The surface this nanobody covers is made mostly of loops. One stretch offers a serine, a valine and a phenylalanine just beyond a helical aspartate, while another runs through two arginines, a phenylalanine, a threonine and a proline. Both belong to a MaoC/PaaZ C-terminal domain-containing protein from Actinomycetes. Nothing here was tested at the bench: every structure and every effect on binding is a model's prediction.

The target sequence: MTTAGTGPFPLHFEDLATGLELVSGARTVTETDLVQFAMLSGDWNPIHVDEEFARDSVFGRRVVHGVCGLAIMGGLIFSAGWFSTTVEALLGFDEMRFRTPLFVGDTVRCRFTVAELRITSTGRGLVTRRLELVNQRGDVVLETLSPILIARASERADGKADDAL

The starting nanobody: QVQLQESGGGLVQAGGSLRLSCTASGRTDRIAITGWFRQAPGKDREFVAAILLTLGNTDNAGSVKGRFTISRDNAKNTVYLQMNSLKPEDTAVYYCAAYLNILSYSAEAADYWGQGTQVTVSS

Predicted structure:
Amino acid sequence: MTTAGTGPFPLHFEDLATGLELVSGARTVTETDLVQFAMLSGDWNPIHVDEEFARDSVFGRRVVHGVCGLAIMGGLIFSAGWFSTTVEALLGFDEMRFRTPLFVGDTVRCRFTVAELRITSTGRGLVTRRLELVNQRGDVVLETLSPILIARASERADGKADDAL
Amino acid sequence: QVQLQESGGGLVQAGGSLRLSCTASGRTDRIAITGWFRQAPGKDREFVAAILLTLGNTDNAGSVKGRFTISRDNAKNTVYLQMNSLKPEDTAVYYCAAYLNILSYSAEAADYWGQGTQVTVSS
């Protein structure tokens, strides 16, 4: 699936339709990613850092932190450029599931599907994204719904610029 | 939104074999791990085996290694526990558990449980 980079970016709210699918470029997860995330987060759980411990688990080897996968997905979305100057706010993550272990050496992409579009009561473009981090086998590593606010092309910047607080 | 149904329990002589099945219905596409636990009278529920549904990797409790094998048939939404060389100590109610996340497969982390199937091993 290679839809990433095929449209005129950045996208405004009006460029989106429910069911639209966007796919990012790929990234391979490295040993450095795992160790740096453990250092950054302070999460030294043996399942992430002790190969003998992890070998005795259902995973069979050390697993990358679930939230490191989320962070990597955020980077893939940014690098795709879909909303580089049009994103106004990230509103959260809902219904997050970690479905397949992420391993060092896995190559991942973000698959973004527009799940819902609406105009808020204050005139803002709300996009609910279905985000999936997908590995080289096609397995969903993690999935979530993630609402964001995206600039509307029909609203002139004059009316939206004062939201930069 | 997931229902689990165990089957295949019964009475068997020591040294015999049984195969338990755990069939899932409902939103089965969201199940990441299926596990088996057992509970003998007067004892705590204990881990038996687990399988990671996407990859087929397994983990077995030390007390059943070499005798029990967990497997899956994703097309039928069914996980099996093949129990060989049964001992009277294996007598228990066997429960299957489903997990929507891979974060833990402990009894406390299970999202759904079946109702259990009795296995009785006579000496």

Residues are numbered sequentially along each chain, not by an antibody scheme. All mutations are in the binder, and target residues are identified as such.

## Mutant 1: Leu52Pro and Asn101Ile

Leu52, in CDR2, rests against target Pro101. Asn101, in CDR3, lies along target Arg97 and hydrogen-bonds to the backbone of target Phe98. With both mutated, predicted affinity falls far below the starting design's.

The model cannot place this mutant reliably. Isoleucine has no side-chain hydrogen bond to offer and proline may distort CDR2, so either could be responsible.

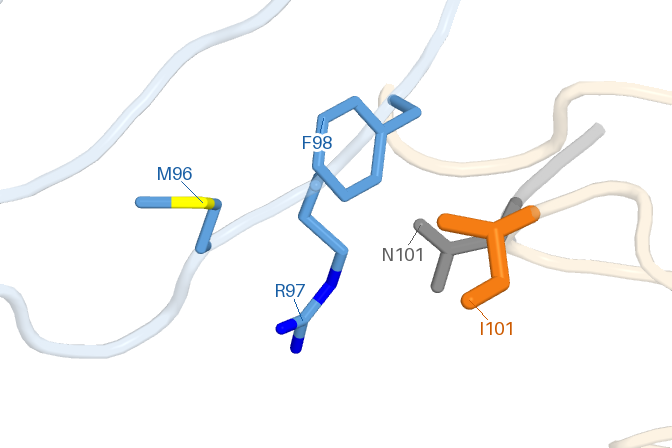
Asn101Ile, overlaid on the earlier design's pose beside target Met96, Arg97 and Phe98, with the old side chain gray, the new one orange and the target blue. Throughout, dashed lines are the polar contacts of just the one model drawn; the text counts only contacts that most of the models share.

## Mutant 2: Ala32Tyr and Leu103Val

Ala32, in CDR1, touches target Arg99, and Leu103, in CDR3, touches target Phe98. The prediction for this pair is that binding goes sharply down.

No dependable pose emerges. Tyrosine may be too bulky for an alanine's space, or valine too short to reach the target's ring.

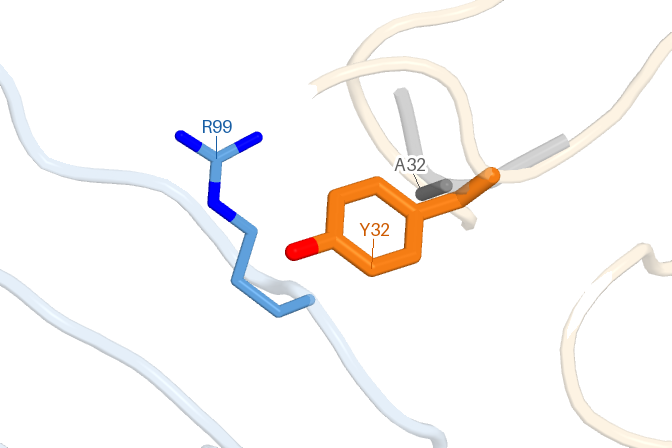
Ala32Tyr next to target Arg99.

## Mutant 3: Arg30Ser and Ile102Ala

Arg30, in CDR1, forms a salt bridge with target Glu143 but sits near the like-charged target Arg97. Ile102, in CDR3, contacts target Phe59 and Phe98 through Pro101, and shares a backbone hydrogen bond with that Phe98. The mutant's modelled engagement with the target intensifies.

Ser30 makes no consistent contact, while Ala102 keeps the backbone bond and touches target Thr100. Relief from charge repulsion or from crowding could explain the gain. Both mutations carry forward.

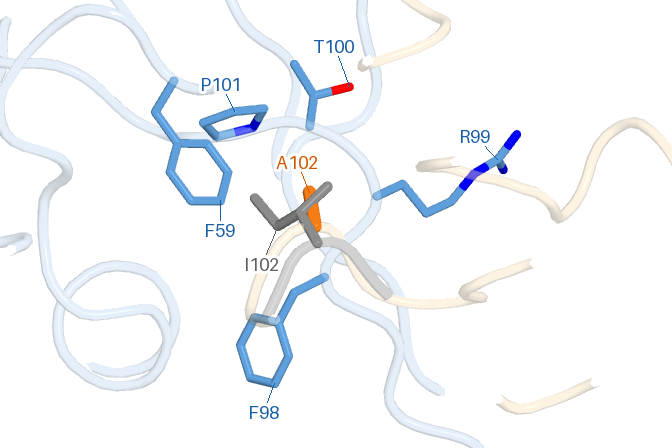
Ile102Ala among target Phe59, Phe98, Arg99, Thr100 and Pro101.

## Mutant 4: Asp59Tyr and Ala102Glu

Asp59, in CDR2, only grazes target Asp56, Ser57 and Val58, and Ala102 holds the backbone bond to target Phe98. Predicted affinity drops steeply relative to the best design so far.

Tyr59 settles against that loop and hydrogen-bonds to target Asp56. Glu102 touches target Phe98 and Pro101 but loses the backbone bond. That loss, with a charge placed among nonpolar groups, may outweigh the tyrosine's contacts.

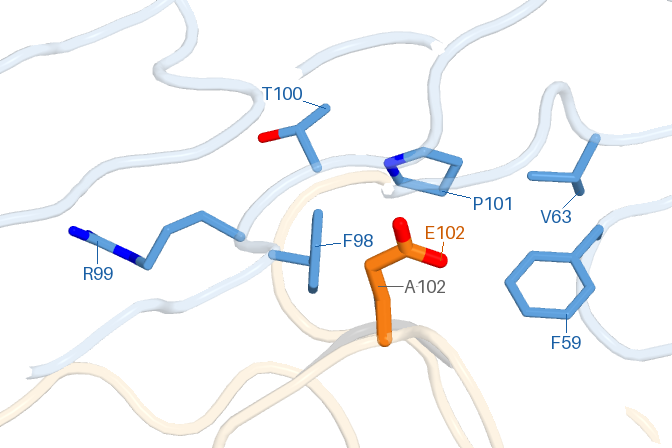
Ala102Glu with target Phe59, Val63 and Phe98 through Pro101.

## Mutant 5: Ala102Val and Tyr105Phe

Ala102 sits against target Thr100. Tyr105, also in CDR3, leans on target Val58 and hydrogen-bonds to its backbone. The computed verdict is that binding is far down.

The pose becomes uncertain. Phenylalanine lacks the hydroxyl that probably makes that bond. Valine adds bulk, though the larger isoleucine was accommodated here at the start.

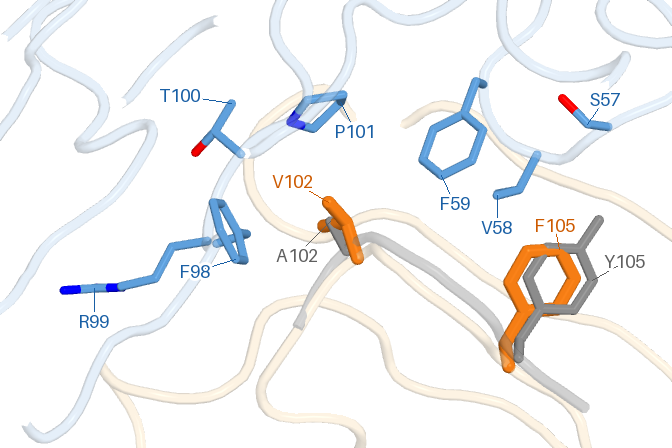
Ala102Val and Tyr105Phe with target Ser57 through Phe59 and Phe98 through Pro101.

## Mutant 6: Asp29Ser and Asn57Leu

Asp29, in CDR1, hydrogen-bonds through its backbone to target Arg99. Asn57, in CDR2, touches target Val58 and bonds to its backbone. Engagement is expected to fade markedly.

The model finds no convincing placement. Serine retains a backbone, whereas leucine discards asparagine's amide, making position 57 the likelier cause.

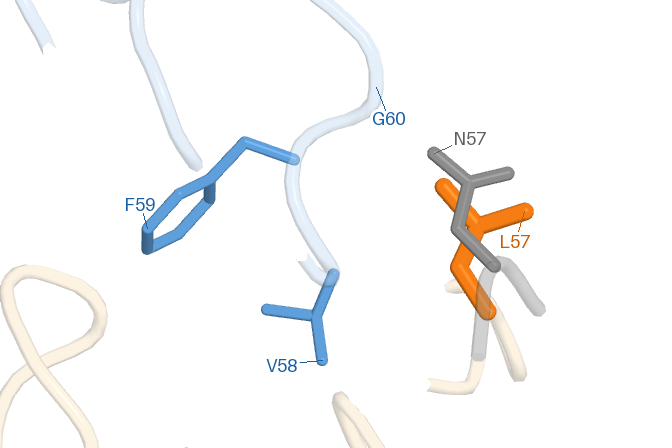
Asn57Leu beside target Val58, Phe59 and Gly60.

## Mutant 7: Ser30Arg and Ala102Lys

Ser30 has no regular partner, while Ala102 bonds to the backbone of target Phe98. This mutant's predicted affinity is greatly reduced.

There is no trustworthy pose to inspect. Both mutations bring positive charge toward target Arg97 and Arg99, so repulsion is plausible. Arg30 alone did not prevent a pose in the starting design, which casts more suspicion on the lysine.

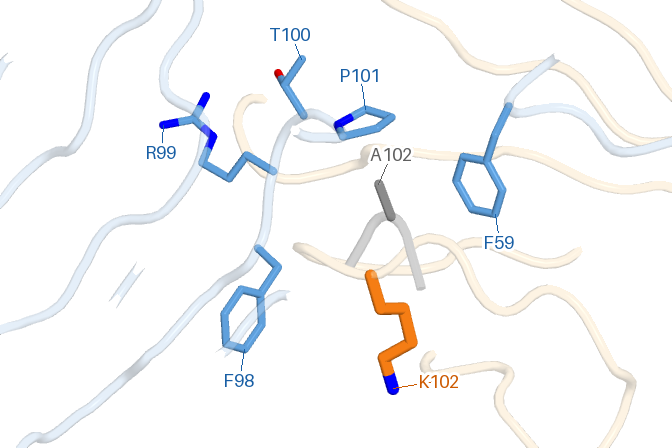
Ala102Lys, overlaid on the earlier design's pose, with target Phe59 and Phe98 through Pro101.

## Mutant 8: Asp59Arg and Asn101Asp

Asp59 skims the loop around target Asp56. Asn101 touches target Arg97 and Phe98, bonding to the latter's backbone. The model's call is that binding is up.

Arg59 forms a salt bridge with target Asp56, bonds to its backbone and lies along target Ser57 and Val58. Asp101 keeps the asparagine's contacts and adds a salt bridge to target Arg97. Better charge matching at either site could be the reason, and both mutations are kept.

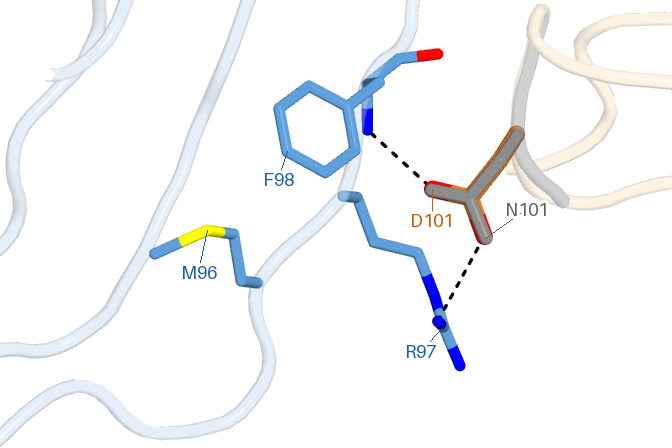
Asn101Asp beside target Met96, Arg97 and Phe98.

## Mutant 9: Leu55Phe and Leu100Val

Leu55, in CDR2, meets target Phe103, and Leu100, in CDR3, meets target Arg97. Predicted engagement weakens.

Val100 keeps its partner, but Phe55 shifts to target Thr100, Pro101 and Arg137, and Asn57 loses its bond to target Val58. The larger ring may push CDR2 out of position.

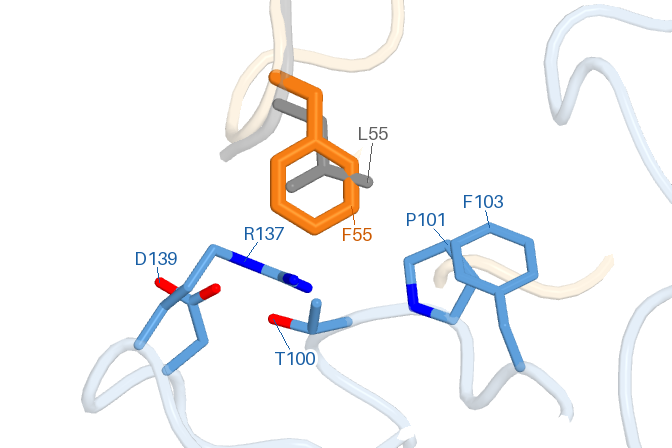
Leu55Phe among target Thr100, Pro101, Phe103, Arg137 and Asp139.

## Mutant 10: Thr54Ile and Asp101Glu

Thr54, in CDR2, brushes target Arg99 and Thr100. Asp101 pairs with target Arg97 and bonds to the backbone of target Phe98. Modelled affinity decreases dramatically.

No clear binding mode remains. Glutamate preserves the charge but may be too long to serve both partners, though the isoleucine could also be at fault.

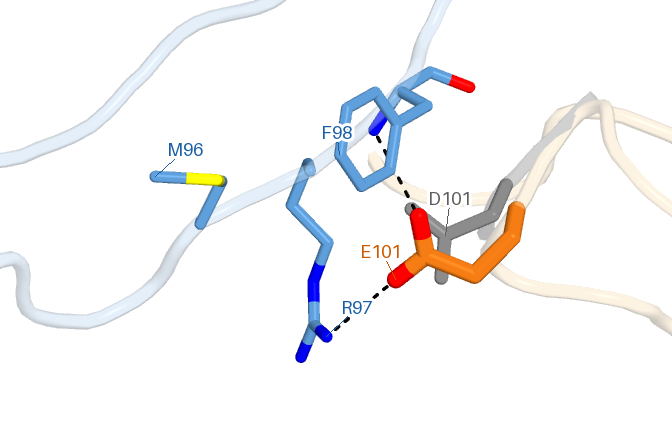
Asp101Glu with target Met96, Arg97 and Phe98.

## Mutant 11: Ile51Leu and Asp101Gln

Ile51, in CDR2, lies at the edge of contact with target Val58, and Asp101 supplies the salt bridge to target Arg97. Here binding is predicted to go down.

Leu51 stays just as peripheral. Gln101 keeps the backbone bond to target Phe98, but loses both its packing there and the salt bridge, which probably accounts for the decline.

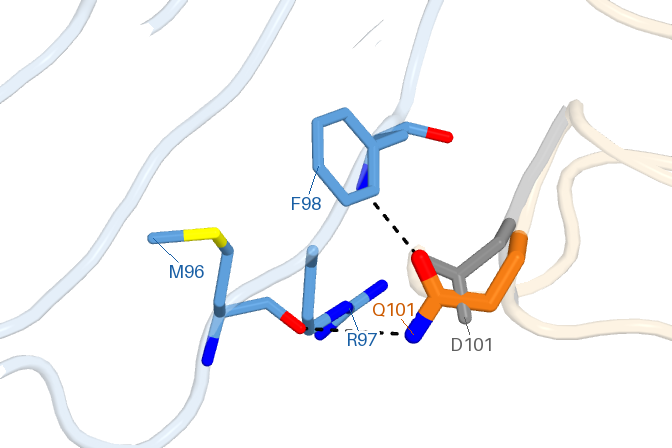
Asp101Gln with target Met96, Arg97 and Phe98.

## Mutant 12: Asp29Gln and Arg59Leu

Asp29 bonds through its backbone to target Arg99, while Arg59 has a salt bridge and a hydrogen bond to target Asp56. Computed engagement grows stronger.

Gln29 keeps the backbone bond. Leu59 gives up the polar interactions but still covers target Asp56, Ser57 and Val58, so that salt bridge appears dispensable. The contacts do not explain the gain itself. This becomes the best design so far.

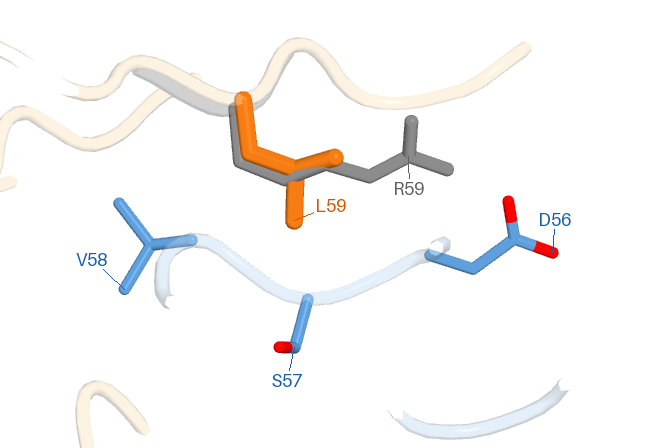
Arg59Leu against target Asp56, Ser57 and Val58.

## Mutant 13: Asn57Asp and Tyr105Arg

Asn57 hydrogen-bonds to the backbone of target Val58 and Phe59, and Tyr105 both touches and bonds to target Val58. Predicted affinity is much lower.

The model cannot settle on a pose. Aspartate cannot donate hydrogen bonds as asparagine does, and arginine swaps a rigid ring for a flexible, charged chain. Either might loosen the hold on this loop.

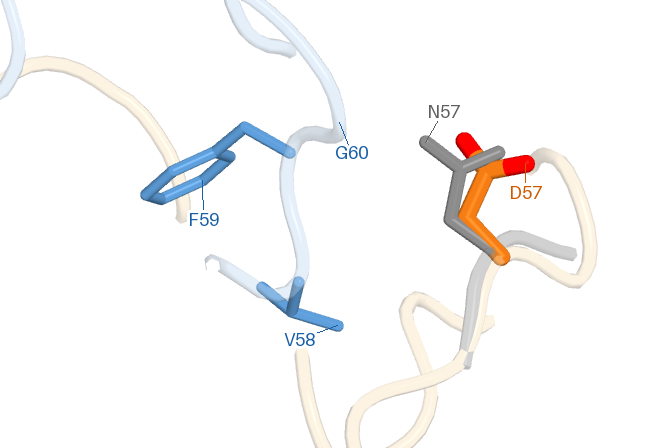
Asn57Asp, overlaid on the earlier design's pose, beside target Val58, Phe59 and Gly60.

## Mutant 14: Ile51Leu and Ala102Met

Ile51 is marginal to target Val58. Ala102 now nestles against target Thr100 and Pro101, its backbone bond intact. The forecast is for binding to go down.

Leu51 changes little. Met102 keeps the bond and also reaches target Phe59 and Phe98. Binder Leu52 gains contact with target Phe59 while binder Ile33 loses it, suggesting that the extra bulk rearranges its neighbours at a cost.

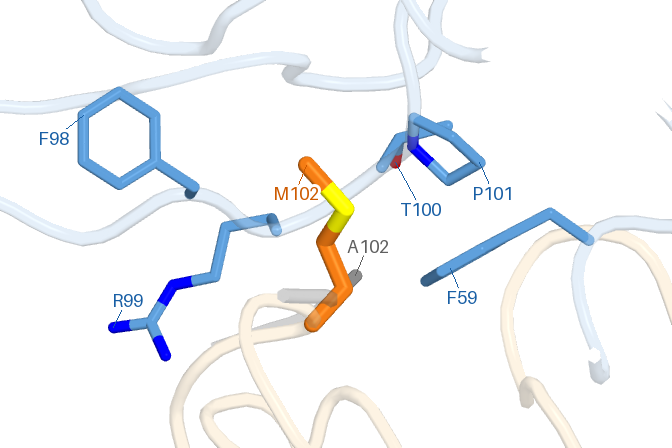
Ala102Met among target Phe59 and Phe98 through Pro101.

## Mutant 15: Ser30Trp and Thr58Trp

Ser30 now bonds through its backbone to target Arg99, and Thr58, in CDR2, just brushes target Val58. Engagement fades in the model.

Trp30 keeps the bond and lies against target Arg99, while Trp58 stays peripheral. Binder Leu59 loses contact with target Val58, so the large rings may shift the binder slightly.

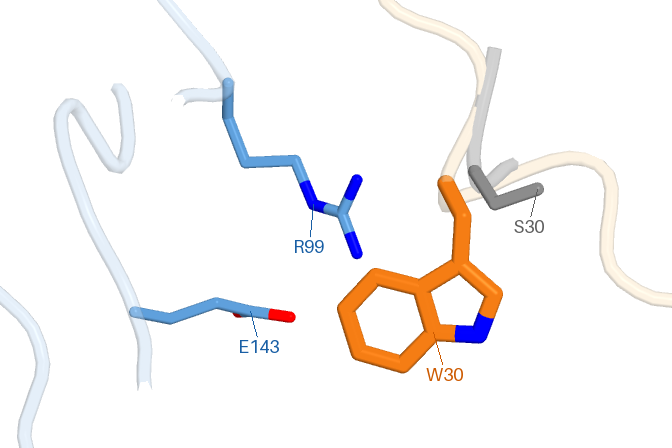
Ser30Trp near target Arg99 and Glu143.

## Mutant 16: Asp101His and Tyr105Leu

Asp101 engages target Arg97 and Phe98, and Tyr105 engages target Val58. Expected affinity lands far below that of the best design so far.

No reliable complex is predicted. Histidine removes the negative charge and leucine the hydroxyl, so CDR3 plausibly loses its grip on both target loops.

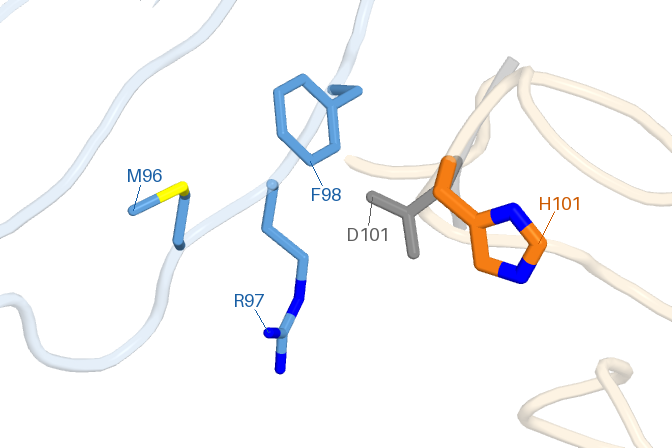
Asp101His with target Met96, Arg97 and Phe98.

## Mutant 17: Leu59Ile and Tyr105Arg

Leu59 covers target Asp56, Ser57 and Val58, while Tyr105 bonds to the backbone of that valine. The prediction is a steep fall in binding.

The placement is again uncertain. Position 59 has accommodated very different side chains, whereas every mutant lacking Tyr105 loses its pose. That points to the tyrosine, although it is never changed alone.

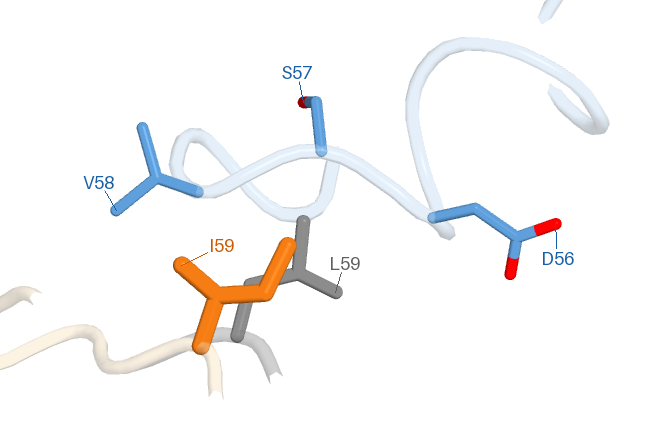
Leu59Ile against target Asp56, Ser57 and Val58.

## What this target wants

The best design overall is mutant 12, carrying Asp29Gln, Arg30Ser, Asp59Leu, Asn101Asp and Ile102Ala. It is predicted to bind far better than the start, with moderate confidence in its interface.

Its sequence: QVQLQESGGGLVQAGGSLRLSCTASGRTQSIAITGWFRQAPGKDREFVAAILLTLGNTLNAGSVKGRFTISRDNAKNTVYLQMNSLKPEDTAVYYCAAYLDALSYSAEAADYWGQGTQVTVSS

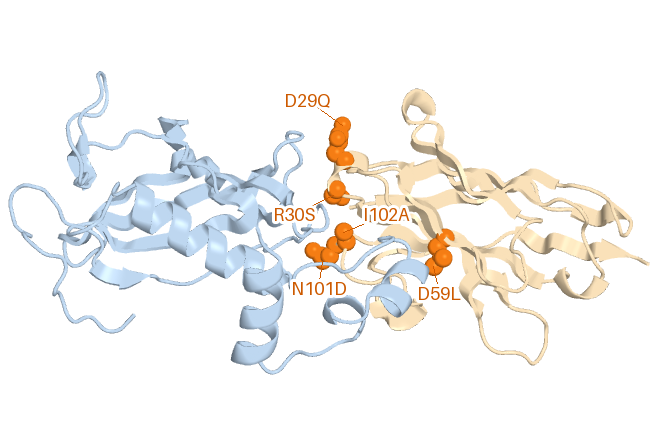
The final complex, with the target pale blue, the binder pale orange and side chains that differ from the start as orange spheres.

Every mutant is a double, so preferences at single positions are inferences. Along target Arg97 to Pro101, the predictions favor a short acidic residue at binder position 101, bridging to target Arg97 while bonding to the backbone of target Phe98. They favor a small residue at 102 that preserves the neighbouring backbone bond, with leucines at 52, 55, 100 and 103 providing nonpolar contact. Binder positions 29 and 30 hold target Arg99 through their backbones.

Along target Asp56 to Phe59, the predictions favor keeping binder Asn57 and Tyr105 to hydrogen-bond with the target's backbone. Leucine at 59 covers this loop without needing a salt bridge.

They argue against replacing Asn57 or Tyr105, lengthening the side chain at 101, putting bulk or charge at 102, and adding large rings merely to gain contact.